# Reading side-chain swaps in a nanobody against a DUF370 protein

The target is a DUF370 domain-containing protein from Eubacteriales, and the sequence used here may be just one domain of it.

Target sequence: MILHIGAREMVFLKDIVAIIRYEGLSQSKDGKSYLGELKAQNHLVDISGGRPSSLVVLKDGRCYLSAISAPTLLHRYEEGGLLDGDEQL

The binder is a nanobody (VHH). Both chains are numbered sequentially, without an antibody numbering scheme.

Starting nanobody: QVQLQESGGGLVQAGGSLRLSCAASGRTSSLNSMAWFRQTPGKEREFVAAIILRIGLPLYADSVKGRLTISRGNAKNTVSLQMNVLKPDDTAVYYCAATTTPLVDAADYWGQGTQVTVSS

The site centers on a largely hydrophobic strand, target Val17 to Arg21. It is flanked by helical residues, including Asp30 and Tyr34 on one side and Leu74 and Tyr77 on the other, and by a loop bearing Lys59. The nanobody meets it mainly with two loops, CDR2 and CDR3.

All structures and binding outcomes here are computational predictions, and none has been measured. Each mutant is built from and compared with the reference, meaning the best design so far, beginning with the starting nanobody. Swaps always name nanobody residues.

## 1. Arg54→Thr

Q: Is predicted binding to the target diminished in the Arg54→Thr mutant?

A: Yes, diminished. In the reference, Arg54 of CDR2 lies against target Val17 and Lys59 and hydrogen-bonds to the Lys59 backbone. The mutant cannot be placed on the target with confidence, so its contacts are unknown. Threonine is probably too short to stand in for arginine's long arm and polar tip.

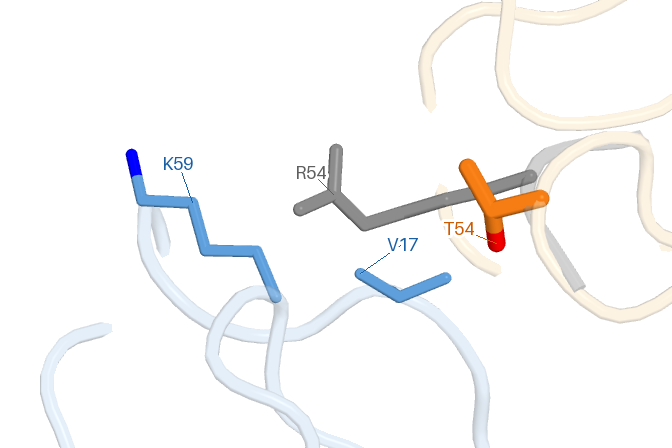
Arg54→Thr near target Val17 and Lys59, with the old side chain in gray, the new one in orange and target residues in blue. Dashes in these pictures mark polar contacts in a single prediction; the text follows the consensus of the predictions, so the two can differ.

## 2. Arg54→Ser + Pro102→Leu

Q: Is Arg54→Ser + Pro102→Leu predicted to be affinity-enhancing, affinity-reducing or neutral?

A: Affinity-reducing, by prediction. Besides shortening residue 54, this mutant replaces CDR3's Pro102, which nestles among target Ile16, Ala18, Ile19 and Tyr77. No reliable complex emerges. Serine lacks arginine's reach and leucine lacks proline's ring, but the loss cannot be divided between them.

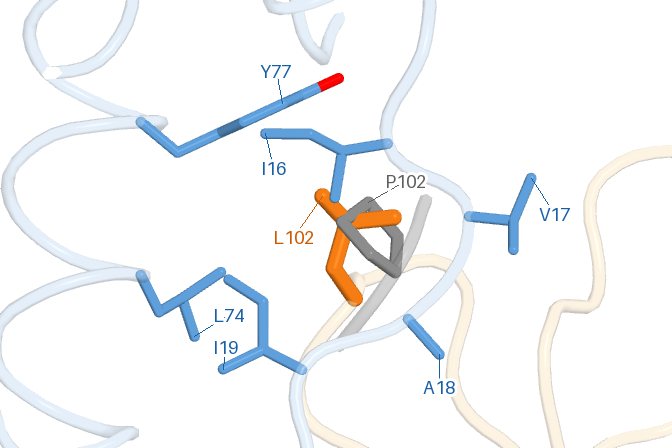
Pro102→Leu beside target Ile16, Val17, Ala18, Ile19, Leu74 and Tyr77.

## 3. Pro102→Met

Q: True or false: the Pro102→Met mutant is predicted to bind less tightly than the reference.

A: True, it is expected to bind less tightly. With the swap made alone, the result belongs to position 102, although the new binding geometry is uncertain. Methionine is hydrophobic too, so greasiness alone seems insufficient. Proline's compact ring probably both fits between the target strand and Tyr77 and holds CDR3 in shape.

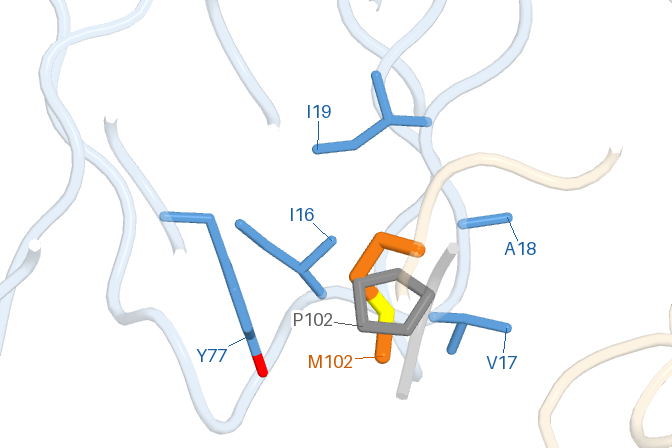
Pro102→Met among target Ile16, Val17, Ala18, Ile19 and Tyr77.

## 4. Arg54→Trp + Pro102→Met

Q: Does Arg54→Trp + Pro102→Met help or hurt predicted binding?

A: It hurts. Tryptophan offers a broad ring where arginine meets target Val17 and Lys59, but the model finds no convincing arrangement. Since Met102 is unfavorable by itself, we learn only that Trp54 does not rescue it.

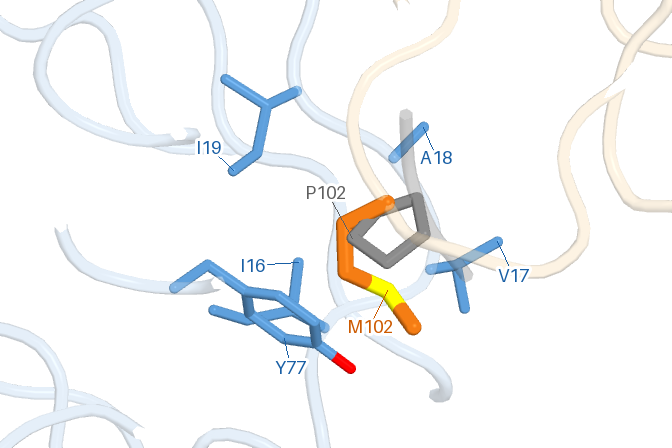
The Pro102→Met swap of this pair, with target Ile16, Val17, Ala18, Ile19 and Tyr77.

## 5. Leu57→Ala

Q: Would Leu57→Ala likely compromise the nanobody's predicted hold on the target?

A: Yes, it likely would. Leu57 in CDR2 rests against the ring of target Tyr34, and the alanine mutant has no dependable placement. Trimming the side chain to a methyl group presumably removes much of the nonpolar surface that covers the ring.

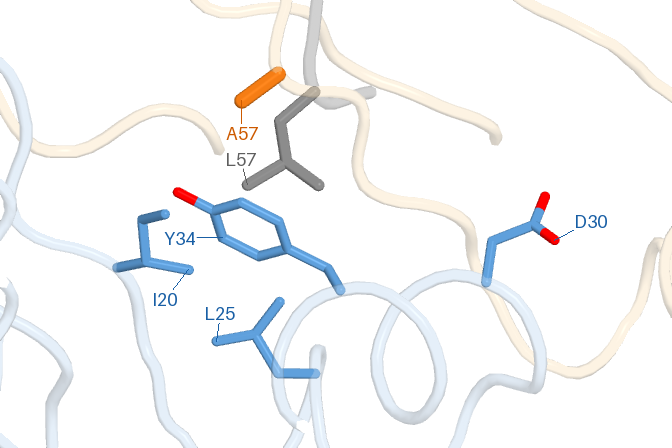
Leu57→Ala near target Ile20, Leu25, Asp30 and Tyr34.

## 6. Arg54→Tyr + Pro102→Met

Q: Is computed binding diminished in the Arg54→Tyr + Pro102→Met mutant?

A: Yes, it is diminished. Tyrosine's ring and hydroxyl could in principle replace arginine's packing and hydrogen bond at target Lys59, but the complex is too uncertain to show either. Met102 again clouds the comparison, so Tyr54 cannot be judged separately.

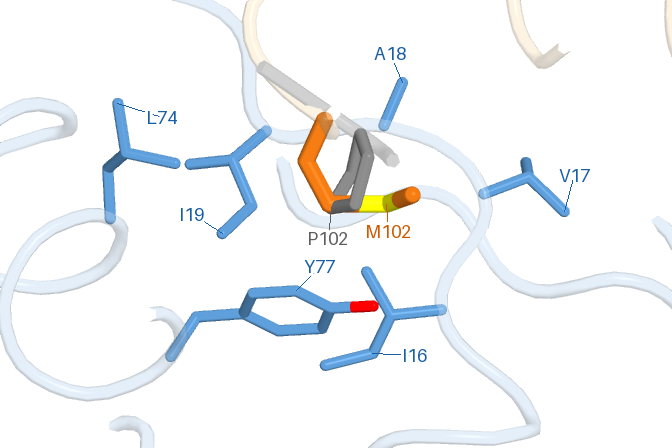
The Pro102→Met swap of this pair, with target Ile16, Val17, Ala18, Ile19, Leu74 and Tyr77.

## 7. Ile52→Thr

Q: Classify Ile52→Thr by its predicted effect: affinity-enhancing, affinity-reducing or neutral.

A: Strongly affinity-reducing in the prediction. Ile52 of CDR2 sits on Ala18 and Ile20 of the target's central strand, and no trustworthy fit is found without it. Threonine keeps the branched shape but is smaller and carries a hydroxyl. The likely cost is lost packing plus a polar group against nonpolar side chains.

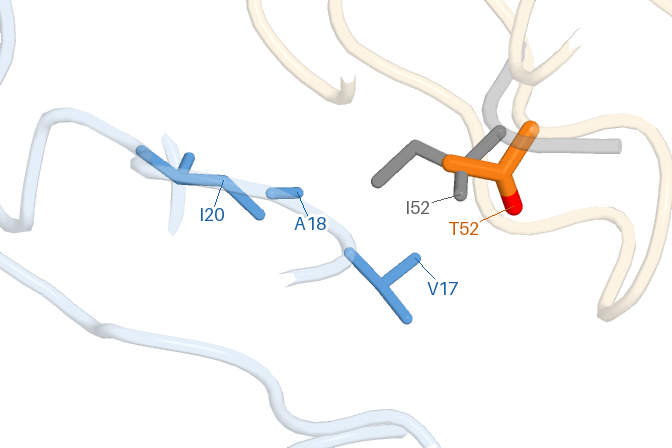
Ile52→Thr, with the mutant laid onto the reference's pose, near target Val17, Ala18 and Ile20.

## 8. Leu57→His

Q: True or false: the Leu57→His mutant is expected to bind less tightly than the reference.

A: True, its predicted binding is weaker. Histidine might seem able to stack with target Tyr34, leucine's partner, but the model does not settle on a binding mode. Taken with alanine, this suggests that restoring bulk is not enough when the side chain is flat and polar.

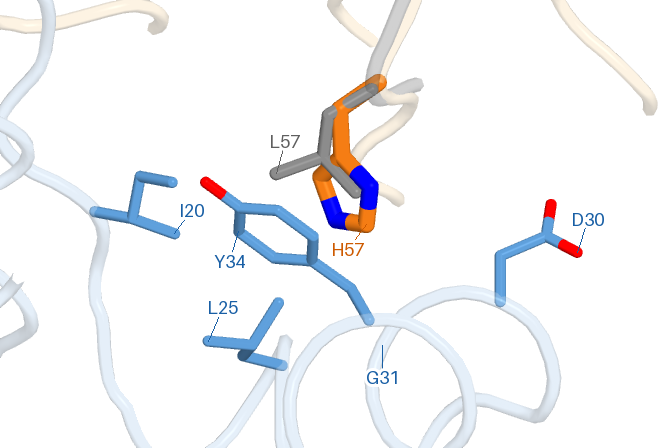
Leu57→His near target Ile20, Leu25, Asp30, Gly31 and Tyr34.

## 9. Pro58→Tyr

Q: In the prediction, does Pro58→Tyr help or hurt?

A: It hurts. Pro58 in CDR2 leans on target Asp30, while the tyrosine mutant's contacts cannot be read reliably. Proline restricts the backbone, so replacing it may loosen the stretch that also presents nanobody Ile55 and Leu57 to target Tyr34.

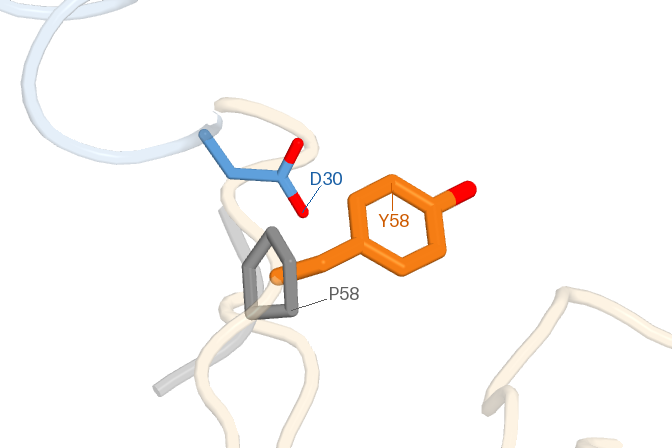
Pro58→Tyr beside target Asp30.

## 10. Leu59→Val + Asp105→Glu

Q: Would Leu59→Val + Asp105→Glu likely compromise the modelled hold on the target?

A: Unlikely; the hold is predicted to tighten. In CDR2, Val59 grazes target Ile20 much as leucine does. In CDR3, Asp105 has no lasting contact, whereas the longer Glu105 just reaches target Arg21. Bringing an acid toward that positive charge is plausibly useful, but neither swap is tested alone. Both carry forward in the new reference.

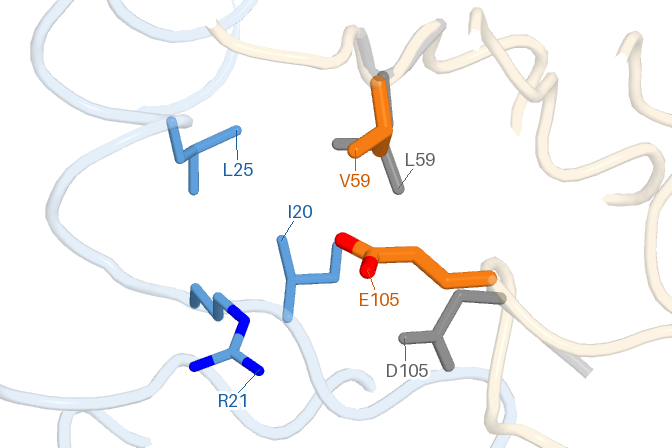
Leu59→Val + Asp105→Glu with target Ile20, Arg21 and Leu25.

## 11. Leu57→Val

Q: Is predicted binding diminished in the Leu57→Val mutant?

A: Yes, greatly. In the current reference, Leu57 touches both Leu25 and Tyr34 of the target, and with valine the placement becomes doubtful. Valine is still hydrophobic, but it is shorter and branches next to the backbone. Leucine's reach and shape therefore seem to matter along with its nonpolar character.

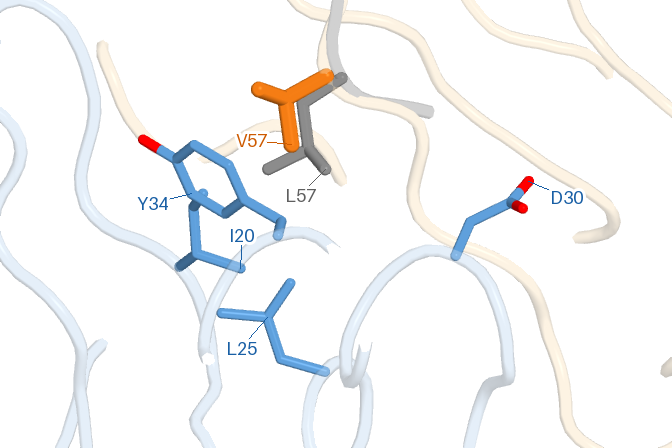
Leu57→Val near target Ile20, Leu25, Asp30 and Tyr34.

## 12. Pro58→Lys

Q: Should Pro58→Lys be classed as enhancing, reducing or neutral for predicted affinity?

A: Reducing. Lys58 lies against target Asp30 as proline does, but no salt bridge appears despite the opposite charges. The contacts do not explain the loss. As with tyrosine, giving up proline's backbone restraint is a possible cause.

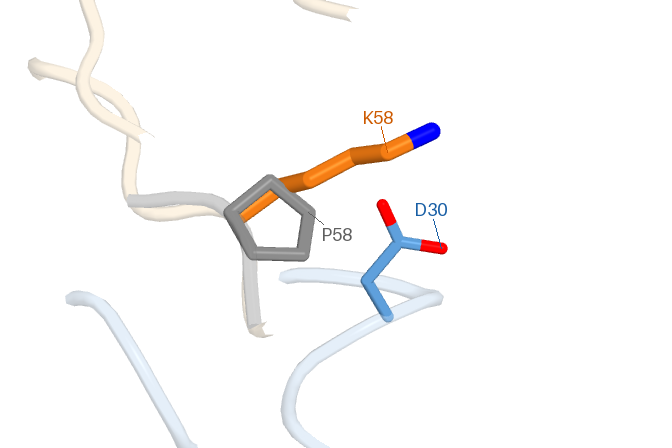
Pro58→Lys beside target Asp30.

## 13. Pro58→Lys + Thr100→Arg

Q: True or false: Pro58→Lys + Thr100→Arg is modelled to bind less tightly than the reference.

A: True, it is modelled as the weaker binder. Lys58 now only brushes target Asp30, and nanobody Arg54 loses its hydrogen bond to the target Lys59 backbone. Position 100 in CDR3 has no consistent target contact as either threonine or arginine. Lys58 is already unfavorable alone, and the added arginine does not make up for it.

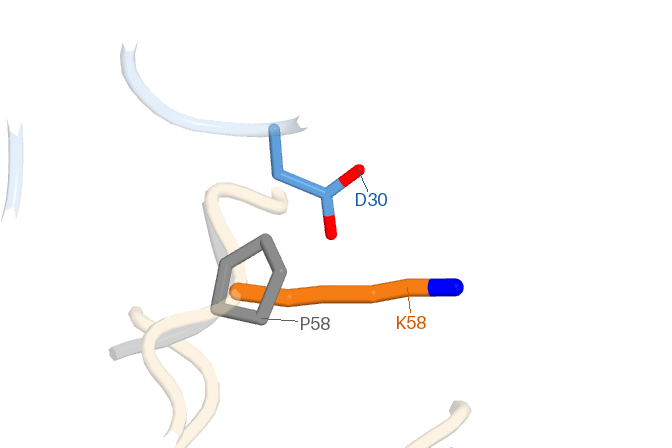
The Pro58→Lys swap of this pair, next to target Asp30.

## 14. Val104→Pro

Q: Does Val104→Pro help or hurt computed binding?

A: It helps. Val104 in CDR3 does not regularly touch the target, while Pro104 makes light contact with target Ile19. So slight a contact hardly explains the gain. Proline may instead steady the loop that presents nanobody residues 102 and 103. Pro104 is kept, and this mutant becomes the reference.

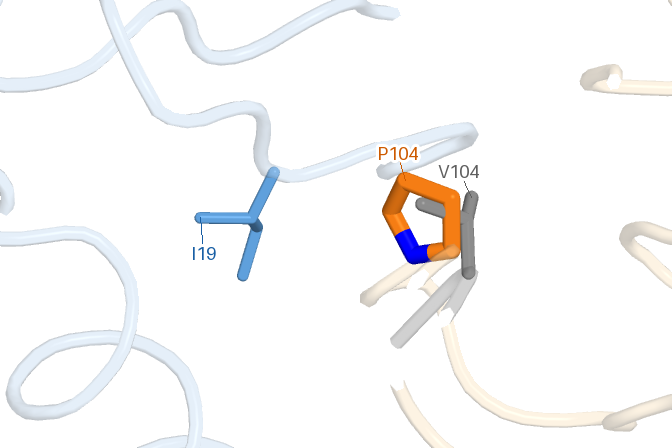
Val104→Pro beside target Ile19.

## 15. Ile55→Phe + Leu103→Val

Q: Is Ile55→Phe + Leu103→Val expected to compromise the nanobody's hold?

A: Yes, a severe weakening is predicted. Ile55 in CDR2 contacts target Tyr34, but Phe55 meets target Val57 and Gly61 instead. In CDR3, Val103 retains leucine's contact with target Leu74.

Elsewhere, Asn32 of CDR1 loses its hydrogen bond to the target Val17 backbone. Nanobody Pro102 exchanges target Ile19 for Val17, and nanobody Leu57 picks up target Ile20. These changes suggest a nanobody shifted along the strand, though neither swap can be singled out as the cause.

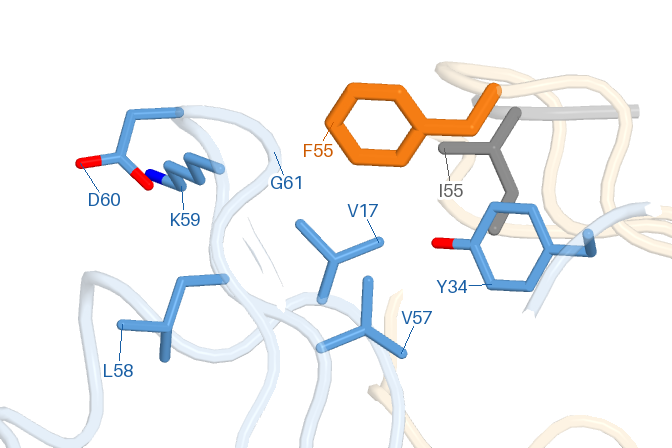
Ile55→Phe with target Val17, Tyr34 and the stretch from Val57 to Gly61.

## 16. Leu103→Tyr

Q: Is modelled binding diminished in the Leu103→Tyr mutant?

A: No; it is predicted to be greatly enhanced. Leu103 touches target Leu74. Tyr103 keeps that contact, extends to target Ala70 and hydrogen-bonds to target Arg21. Tyrosine seems to suit this mixed surface, with a ring to cover the nonpolar helix face and a hydroxyl for the polar neighbor. Tyr103 joins the reference.

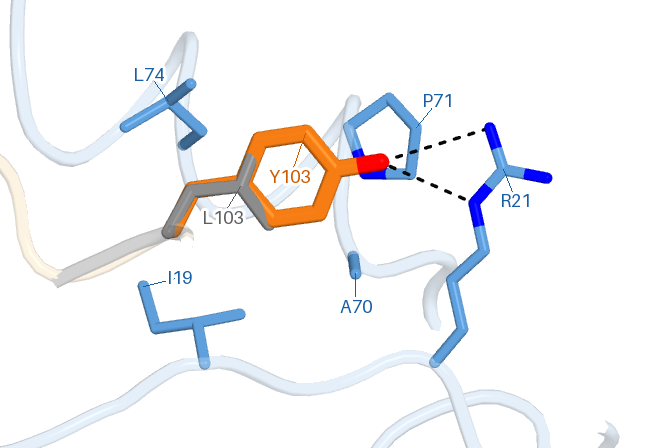
Leu103→Tyr among target Ile19, Arg21, Ala70, Pro71 and Leu74.

## 17. Leu57→Tyr + Pro58→Glu

Q: Classify the predicted effect of Leu57→Tyr + Pro58→Glu as affinity-enhancing, affinity-reducing or neutral.

A: Sharply affinity-reducing, as computed. Tyr57 spreads beyond leucine's partner, target Tyr34, to target Ile20, Leu25 and Gly31. Nanobody Lys65 also gains a hydrogen bond to the target Gln27 backbone. However, Glu58 puts a negative charge close to target Asp30, and nanobody Val59 comes away from target Ile20.

Charge repulsion and the missing proline could outweigh the extra contacts, or the tyrosine itself may fit poorly. The paired swaps leave this open.

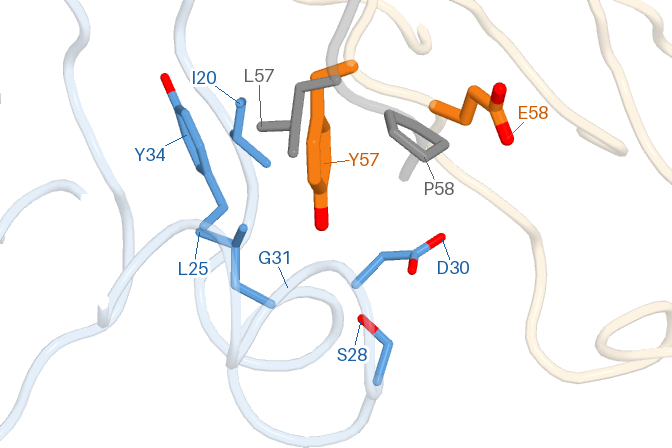
Leu57→Tyr + Pro58→Glu with target Ile20, Leu25, Ser28, Asp30, Gly31 and Tyr34.

## The best design

The best design is mutant 16, which carries Leu59→Val + Leu103→Tyr + Val104→Pro + Asp105→Glu. It is predicted to bind far better than the starting nanobody, and its interface is modelled with confidence.

Final nanobody: QVQLQESGGGLVQAGGSLRLSCAASGRTSSLNSMAWFRQTPGKEREFVAAIILRIGLPVYADSVKGRLTISRGNAKNTVSLQMNVLKPDDTAVYYCAATTTPYPEAADYWGQGTQVTVSS

Here Glu105 forms a salt bridge with target Arg21, and Pro102 has a backbone-to-backbone hydrogen bond with target Ile19. Arg54 still lies against target Val17 and Lys59 but lacks its original hydrogen bond, which suggests that bond is dispensable.

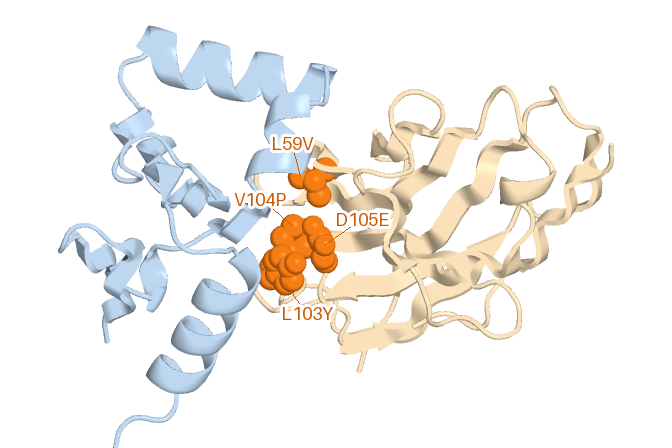
The final complex, with the target in pale blue, the nanobody in pale orange and side chains that differ from the start as orange spheres.

## What this target wants from a binder

The predictions favor close-fitting nonpolar side chains along the target's central strand. Nanobody Ile52 covers target Ala18 and Ile20, and Pro102 fits between the strand and target Tyr77. Nanobody Asn32 hydrogen-bonds to the strand's backbone at Val17, and the long Arg54 is preferred to a short threonine.

Near target Tyr34 and Asp30, the models favor keeping nanobody Leu57 and Pro58. Ile55 and Val59 add hydrophobic contacts, though neither position is tested alone.

The gains from single swaps both come in CDR3: tyrosine at 103, linking target Ala70 and Leu74 to Arg21, and proline at 104. Glutamate at 105 supplies a complementary charge for target Arg21, with its credit shared with Val59.

The predictions argue against a small polar residue at 52, smaller or polar replacements at 57, and giving up proline at 58 or 102. An acid facing target Asp30 is also suspect. The nanobody's framework Asp62 remains near target Glu23, a like-charge pairing whose effect is untested.